# Designing a minibinder for an NmrA-like protein

How does one small protein satisfy exposed backbone, nonpolar side chains and charged groups all at once? Backbone needs hydrogen-bond partners, nonpolar surface needs a matching shape, and a charge stripped of water needs compensation. A site on the NmrA-like domain-containing protein of a Gammaproteobacteria bacterium poses this problem to a 90-residue binder.

Target sequence: MKLSSPEAVRGTTSPIPLAHIAAEDAIMASSMKWTFVRPSFYMQNFRGSVKTARATGKLSMPMGLGTIAVTDNQDAGEFIAHVLTDPNSAQHHGQCYDITGPDPILTFHDVAAMIGEVIGQKVVYEDCDPKAFQEAIRPFHRNAWHSDAVARLFAEIANGSTPGHKTDTFQKIMGRPGRSLREYLQSLA

Starting binder: DDDLFLLEFPSGSIILVVDDDDGDTITVTIEADLSSLSSSDDDQEIALELIFTIVLSLIDFYRNDEGHGDVDIDVERDPDSLRITITFRR

Predicted structure:
């Protein structure tokens, strides 16, 4: 099973989503019984941001007024395990599942406010320069291609090319709403 | 027979393949391309937590619920890839 990231498939020029599309085409041309799962923006991406927010009072990301839907990566893992072990496996063959958590679509102002409520201090979103952000993350990537790809992805969120998109797929398949962003952030406190 | 799952996210993908030998032996192969995933400590940690959640959920299902009590886990890791093979046997 497979699929391209949610921000990718529709009109993207980013090299990461384009590579996913090529892999999807190859798998779909095969005789394998496939299922593709695409979680939204992982809540765990904010773990480092919570640490920084405690120190600076800021969530600094180059996201503009961009929007996201979010997913807990534990929920994503449980979803995949459930689909893998479902006795009714045929219902999943040839399916593309875009999964999101129970939260509404969020701006990064919304995320910063929620972090602040959870840690008990004022936290503001700071839209930072994308080029400065790319340079700051470069040492944590093995090569410039990776940091460039991440920066391009965030730019597509920021310019509205990949707006947050919420689905009910997780709740329909799992019979529960999943973990909220607030619940995840509280677990870090 | 063989089911293939592909999990994709902005920095990489994970492929899972399940091979069911008539219920006696279930083999799950998880292959992750770390060249995209391991660019930062945070990205790698997120991917590993996801993989651990999948592995633990599968162990709970096959070992505890289905009676495949013999579990063998093989991990192959190098700088650019991670492969986990889980074999469940009755």
């Amino acid at each position: 099973m497979k699929l391209s990231s949610p921000e990718a498939v529709r009109g993207t020029t980013s090299p990461i989503p384009l590579a996913h599309i090529a892999a999807e085409d190859a798998i779909m041309a095969s005789s394998m019984k496939w299922t593709f799962v695409r979680p939204s923006f992982y809540m765990q991406n904010f773990r480092g941001s919570v640490k920084t927010a405690r120190a600076t009072g800021k969530l600094s990301m180059p996201m503009g007024l961009g929007t996201i839907a979010v997913t807990d990566n534990q929920d994503a893992g449980e979803f995949i395990a459930h689909v893998l072990t479902d006795p009714n496996s045929a219902q999943h063959h040839g399916q593309c599942y875009d999964i999101t958590g129970p939260d509404p679509i969020l701006t990064f102002h919304d995320v910063a406010a929620m972090i602040g409520e959870v840690i008990g201090q004022k936290v503001v979103y700071e839209d930072c320069d994308p080029k400065a952000f790319q340079e700051a993350i470069r040492p944590f990537h093995r090569n410039a291609w990776h940091s460039d790809a991440v920066a391009r992805l965030f730019a597509e969120i920021a310019n509205g090319s990949t707006p947050g998109h919420k689905t009910d797929t997780f709740q329909k398949i799992m019979g529960r709403p999943g973990r909220s962003l607030r619940e995840y952030l509280q677990s870090l406190a | 027979d063989d089911d293939l799952f592909l999990l994709e996210f902005p920095s990489g993908s994970i492929i899972l393949v399940v091979d069911d030998d008539d219920g006696d032996t279930i083999t799950v192969t998880i292959e992750a391309d770390l060249s995209s995933l391991s660019s930062s400590d945070d990205d790698q940690e997120i991917a590993l937590e996801l993989i651990f959640t999948i592995v633990l959920s599968l162990i709970d299902f096959y070992r505890n619920d289905e009676g495949h009590g013999d579990v063998d886990i093989d991990v192959e890791r190098d700088p650019d890839s991670l492969r986990i093979t889980i074999t469940f046997r009755r």

Nothing here is measured at the bench, since the structures and outcomes all come from computational prediction. Each mutant is made from the running best and compared with it. Mutations are always in the binder, and target residues are identified as such.

## The first strand and the long second helix

How does the starting design fare with Glu8 to Ser, Ser39 to Glu and Leu50 to Val?

It ranks about the same, so the start remains the running best. On the first strand, Ser8 gives up a salt bridge to target Lys2 but removes a negative charge near target Glu24, and it keeps the hydrogen bond to target His20. Glu39 trades target His146 for Phe140 and Arg142, while Val50 trades target Ala76 for Tyr42 and Asn73. The gains and losses may cancel.

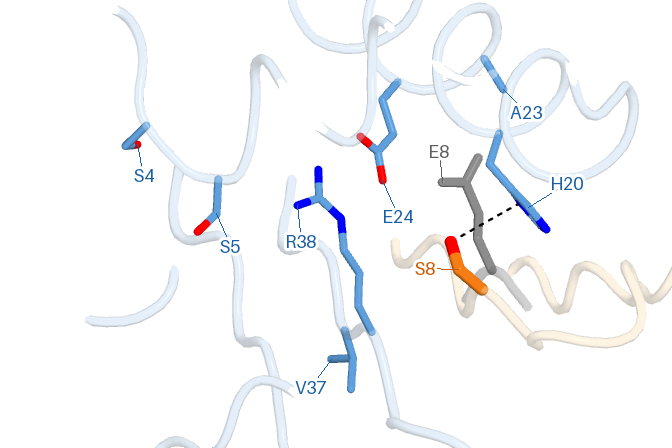
Glu8 to Ser, with the old side chain gray, the new one orange and target residues, including His20, Glu24 and Val37, blue. The close-ups each come from a single predicted structure, whose polar contacts are dashed; the description keeps to bonds found in a majority of the models.

What follows from Phe5 to His on the first strand and Leu58 to Glu on the second helix?

The mutant ranks far lower and is dropped. Phe5 ordinarily lies against target Met1, Thr35, Val83 and Leu84, and Leu58 against target Ala81 and Leu84. The mutant cannot be placed reliably, so its contacts are unknown. Polar groups probably suit this largely nonpolar patch poorly, though neither mutation is tested alone.

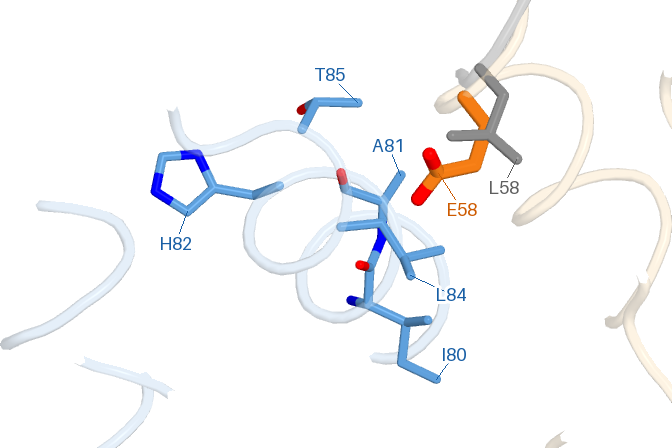
Leu58 to Glu, overlaid on the earlier pose, near target Ala81, Leu84 and Thr85.

What about Leu4 to Phe, Leu16 to Phe and Leu58 to Val?

This combination ranks lower and is not kept. Phe4 still covers target Ile27 and Met32, but loses backbone hydrogen bonds to target Met1 and Thr35. On the second strand, Phe16 gains packing against target Ile80 and Leu84, while Val58 leaves Leu84 for target Thr85. Poorer strand pairing or the shorter side chain at 58 could outweigh that gain.

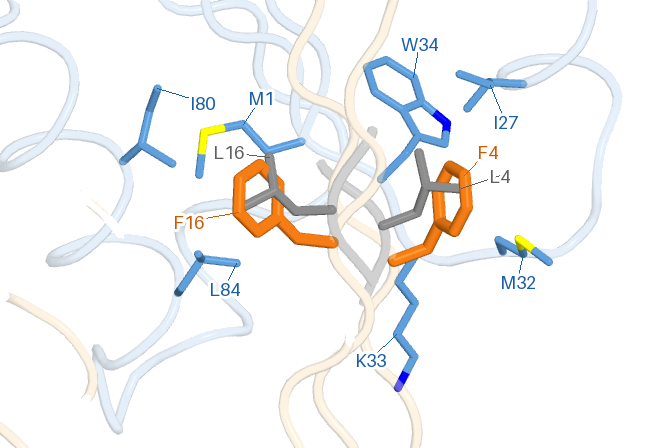
Leu4 to Phe and Leu16 to Phe, with target Ile27, Met32, Ile80 and Leu84.

Where do Leu4 to Ile, Pro10 to Met and Ser13 to Glu leave the design?

It ranks higher and becomes the running best. The contacts do not explain why. Ile4 keeps target Met32 but, in this model, lacks leucine's backbone hydrogen bonds and its contact with target Ile27. Met10, in the loop after the first strand, and Glu13, on the second strand, only graze the target near His20, and their predecessors also make little contact.

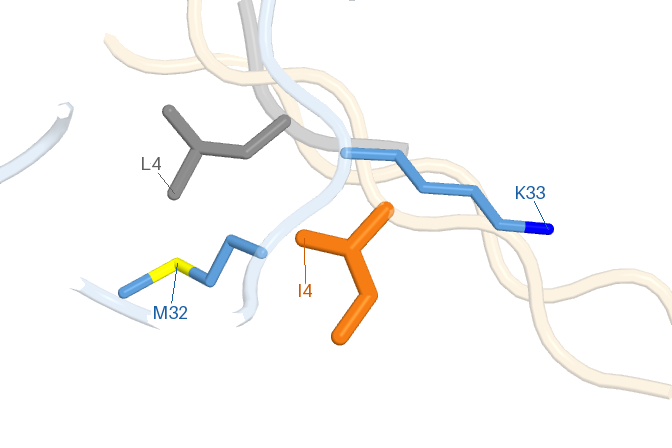
Leu4 to Ile beside target Met32 and Lys33, with the old binder overlaid on the new pose.

With those mutations carried forward, what comes of Glu8 to Val, Met10 to Phe and Leu50 to Arg?

The result ranks far lower and is discarded. No dependable arrangement of the complex emerges. Valine cannot offer a side-chain hydrogen bond to target His20, Phe10 adds bulk where methionine hardly meets the target, and arginine puts a long, charged group where leucine rests on target Ala76. Burying that charge is a plausible cost, but any of the three could contribute.

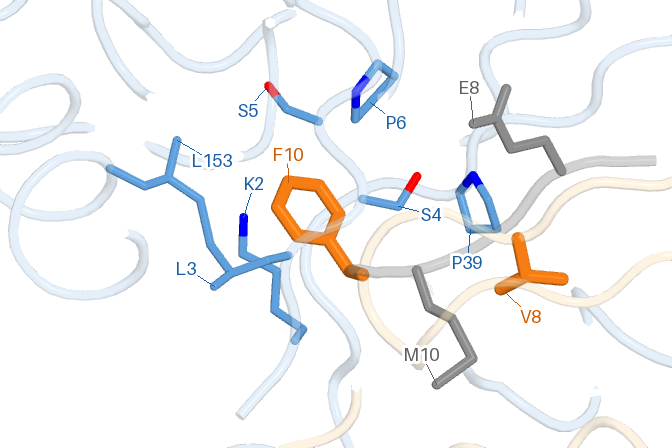
Glu8 to Val and Met10 to Phe, overlaid on the earlier pose, with target Lys2, Leu3, Pro39 and Leu153.

## The rim and the nonpolar center

How do Glu13 to Met, Ser38 to Ala and Tyr62 to Asn compare?

Together they rank lower, and the running best stands. Asn62 loses the tyrosine's packing against target Thr85, Met13 loses a faint contact with target His20 and Ala23, and binder Glu8 stops packing against His20. Position 38 skims target Arg142 either way. The lost packing is a reasonable explanation.

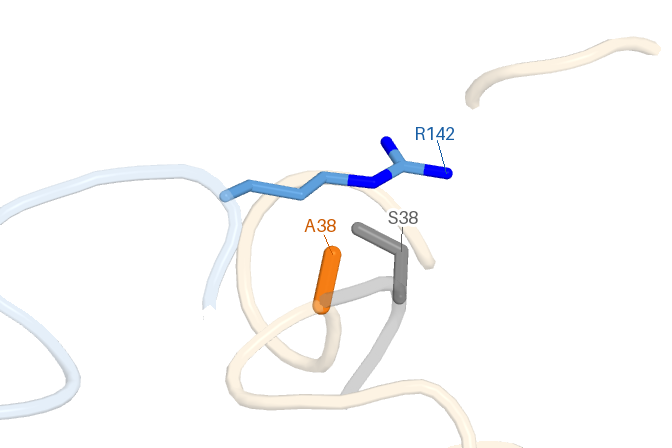
Ser38 to Ala beside target Arg142.

What is the effect of Ser11 to Thr in the loop and Asp43 to Phe on the second helix?

The rank is essentially unchanged, and neither is kept. Thr11 loses a glancing contact with target Ile16. Phe43, replacing an aspartate that only brushes target Asn45, settles against target His141. Binder Ser39 lets go of that histidine as binder Ser40 picks up target Phe140, so contact seems mostly redistributed.

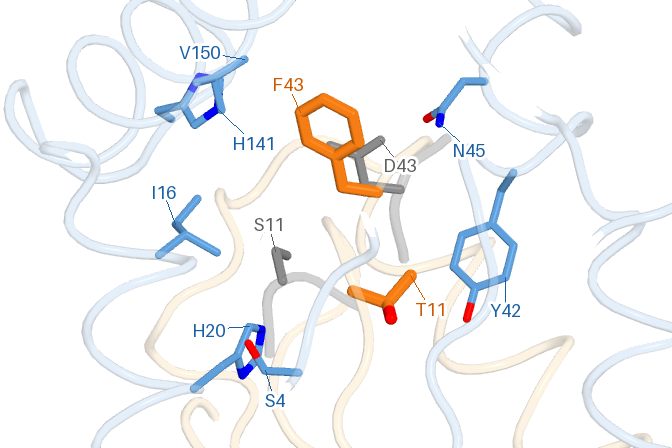
Ser11 to Thr and Asp43 to Phe, with target Ile16, Asn45 and His141.

What happens with Leu7 to Glu, Ser57 to Val and Leu58 to Arg?

This mutant ranks far lower and is set aside. Its position on the target is uncertain. In the running best, Leu7 covers target Ile80 and Leu58 covers target Ala81 and Leu84, while Ser57 scarcely reaches target Glu78 and Ala81. Both charges have now appeared at 58 in much lower-ranking mutants, suggesting that this patch disfavors charge of either sign.

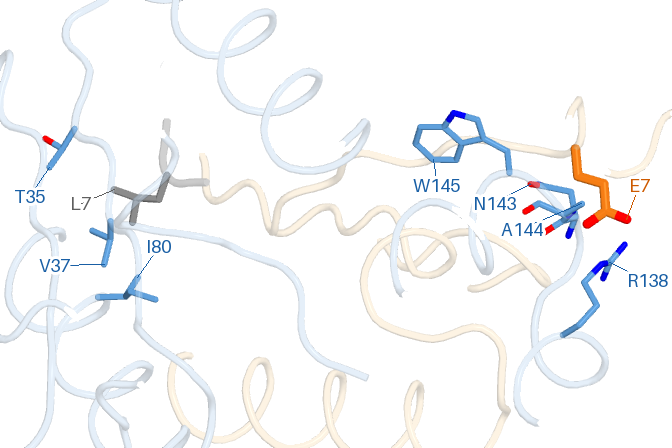
Leu7 to Glu, overlaid on the earlier pose, near target Thr35, Val37 and Ile80.

Where does a mutant with Glu8 to Asp, Ser11 to Thr and Glu45 to Asp land?

It ranks about level with the running best, which stays. Aspartate is one carbon shorter than glutamate: Asp8 loses the hydrogen bond to target His20, and Asp45 loses the salt bridge to target Arg47. Thr11 again has no lasting contact. These polar links may be worth little, perhaps because water competes for them.

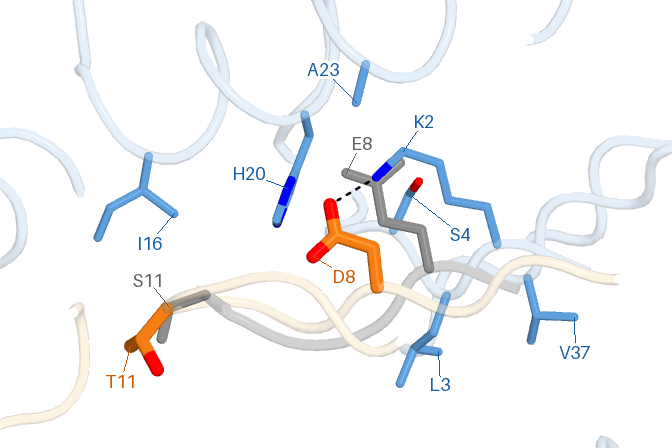
Glu8 to Asp and Ser11 to Thr, with target Ile16, His20 and Val37.

How does the design respond to Phe5 to Tyr, Phe9 to Tyr and Asp80 to Gly?

Its rank hardly moves, so these are not adopted. Tyr5 keeps target Leu84 and adds Thr35 and Val83, while Tyr9 sits more fully against target Tyr42. Gly80 forfeits a loop salt bridge to target Arg142. The added packing may offset that loss, and position 5 appears to tolerate a hydroxyl on its ring.

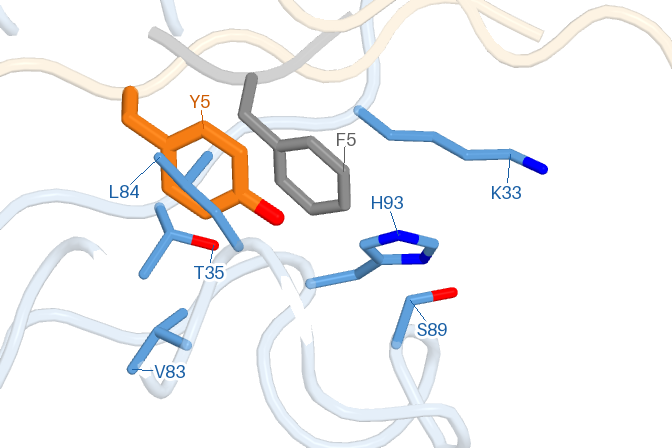
Phe5 to Tyr among target Thr35, Val83 and Leu84.

## The loops and the polar end of the second helix

What do Leu37 to Ser, Asp43 to Pro and Leu50 to Val do?

They leave the rank about where it is and are not carried forward. The binder shifts, with Pro43 meeting target Phe140, Ser37 brushing target His141 and His146, and Val50 again exchanging target Ala76 for Tyr42 and Asn73. Binder Glu49 gains a hydrogen bond to Asn73, while binder Ser39 loses target His141. New contacts alone evidently do not guarantee a higher rank.

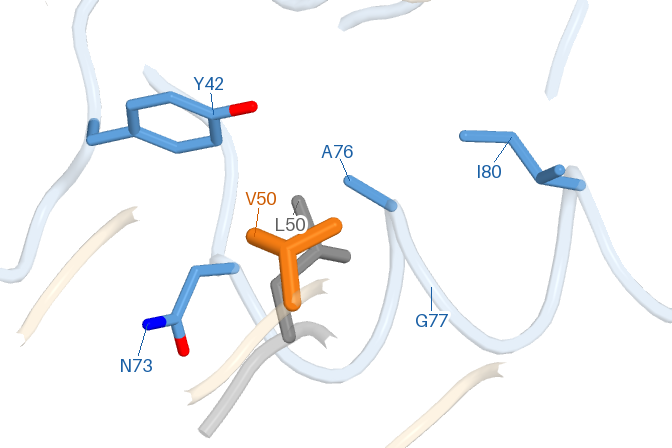
Leu50 to Val near target Tyr42, Asn73 and Ala76.

And Glu8 to Asn, Phe9 to Gly and Ser36 to Pro?

The mutant ranks much the same, leaving the running best in place. Asn8 loses the hydrogen bond to target His20, but the backbone of Gly9 supplies one, and the ring it replaces only grazes target Tyr42. The backbone of Pro36 bonds to target His146. Backbone groups may be compensating for the lost side-chain contact.

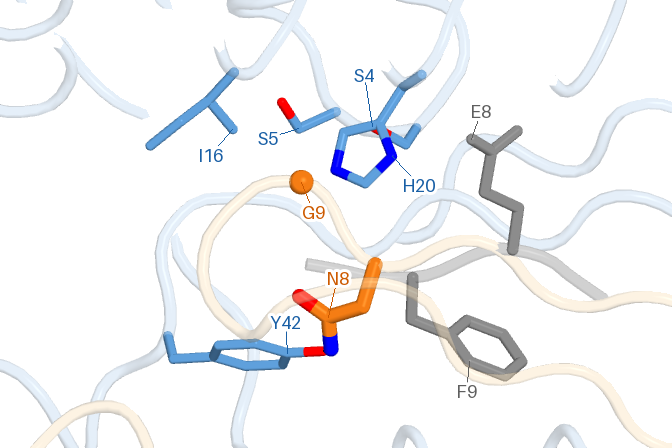
Glu8 to Asn and Phe9 to Gly near target His20 and Tyr42, with the old binder overlaid on the new pose.

How do Asp42 to Glu, Glu45 to Arg and Leu50 to Val, all on the second helix, fare?

They rank higher, giving a new running best. The longer Glu42 forms a salt bridge with target Arg47, where aspartate has no stable contact. Arg45 surrenders its position's salt bridge and lies against Arg47 despite their like charges. Val50 moves from target Ala76 to Asn73, and binder Asp3 and Ser38 gain hydrogen bonds to target His93 and Arg142, respectively. Since Val50 also appears in two level mutants, the rearrangement around Arg47 is a likely contributor, though it is not isolated.

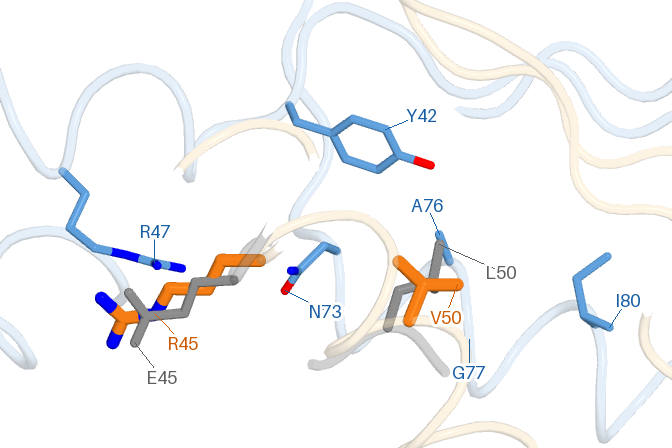
Leu50 to Val and Glu45 to Arg, with target Arg47, Asn73 and Ala76.

On that background, what comes of Ser11 to Phe and Ser36 to Ala?

The pair ranks higher and joins the running best. Ser11 has no steady partner, whereas Phe11 nestles among target Ile16, Trp145, His146, Ala149 and Val150. Binder Met10 also gains target Ile16 and binder Phe5 gains target Ile80, while Ala36 loses a faint contact with target His146. The ring probably fills a largely nonpolar pocket that serine and threonine are too small to occupy, although Ala36 could also help by favoring the first helix.

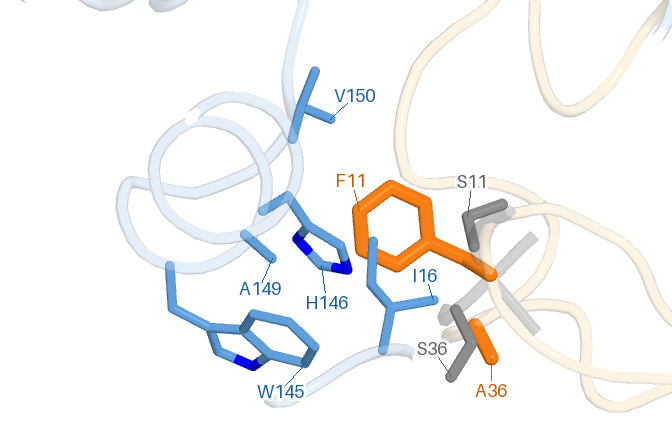
Ser11 to Phe and Ser36 to Ala, with target Ile16, Trp145, His146, Ala149 and Val150.

What results from Asp41 to Trp and Arg45 to Tyr?

The mutant ranks lower and is not retained. Trp41, like aspartate, only skims target Phe140. Tyr45 stays against target Arg47 and removes the like-charge pairing, but binder Glu42 loses its packing there. Farther away, binder Met10 loses target Ile16 and Phe11 loses target Trp145. The bulky rings may unsettle the fit without finding pockets of their own.

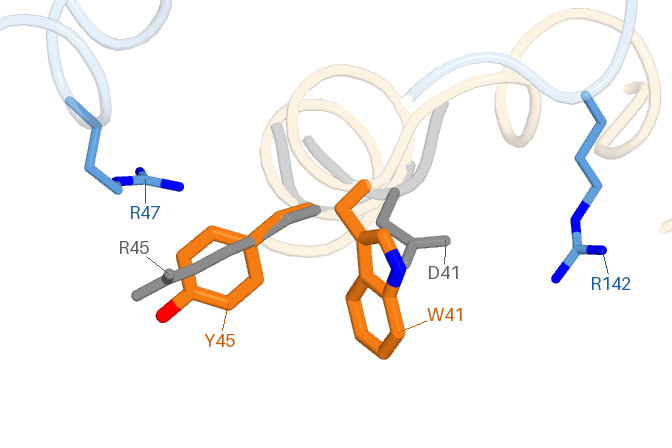
Arg45 to Tyr and Asp41 to Trp, with target Arg47 and Arg142.

## Both ends of the second helix

Where do Asp43 to Pro, Phe61 to Leu and Tyr62 to Thr put the design?

It ranks far lower, so the running best holds. Both rings ordinarily rest on target Thr85, but Leu61 moves to target Ala81, Thr62 hardly reaches Thr85, and Pro43 has no lasting partner. The binder shifts, gaining contacts at target Phe140 and His141 while Asp3 loses target His93 and Ile4 loses target Ile27 and its backbone bond to Lys33. Pro43 is tolerated in an earlier mutant, which points tentatively to the missing rings.

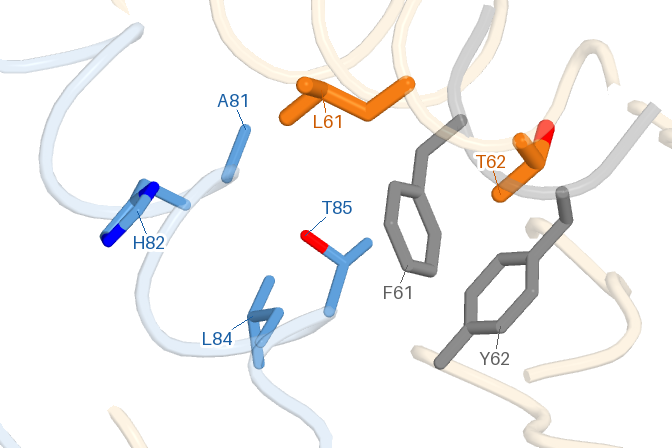
Phe61 to Leu and Tyr62 to Thr near target Ala81, Leu84 and Thr85.

## The whole interface

The overall best is the mutant that introduces Phe11 and Ala36. It also carries Ile4, Met10, Glu13, Glu42, Arg45 and Val50, ranks far higher than the start, and has a confidently predicted interface.

Final binder: DDDIFLLEFMFGEIILVVDDDDGDTITVTIEADLSALSSSDEDQRIALEVIFTIVLSLIDFYRNDEGHGDVDIDVERDPDSLRITITFRR

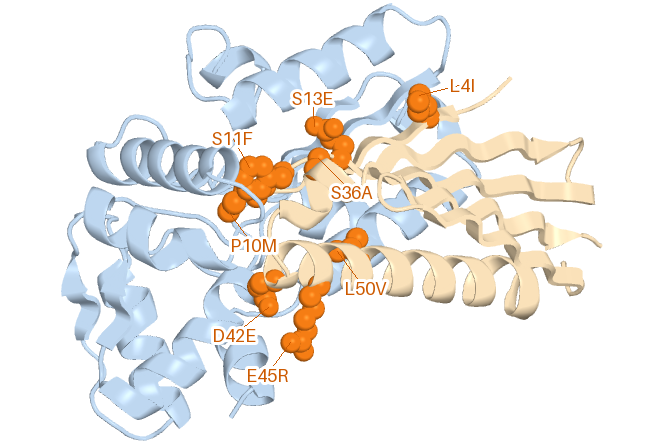
The final complex, with the target pale blue, the binder pale orange and side chains that differ from the start as orange spheres.

The predictions favor a binder strand whose backbone, at positions 4, 6 and 8, pairs with target Lys33, Thr35 and Val37. Beside it, they favor nonpolar side chains at binder 5, 7, 54 and 58 over the patch around target Ile80 and Leu84, and aromatic rings at 61 and 62 against target Thr85. At the edges, they favor a large nonpolar residue at 11 between target Ile16 and Trp145, and glutamates at 42 and 49 within reach of target Arg47. Binder position 8 accepts several polar residues.

The changes to avoid, as modelled, are charge at binder 7, 50 or 58, smaller replacements for the rings at 61 and 62, and bulky aromatics at 41 and 45. Every mutant combines mutations, so each of these preferences remains an inference.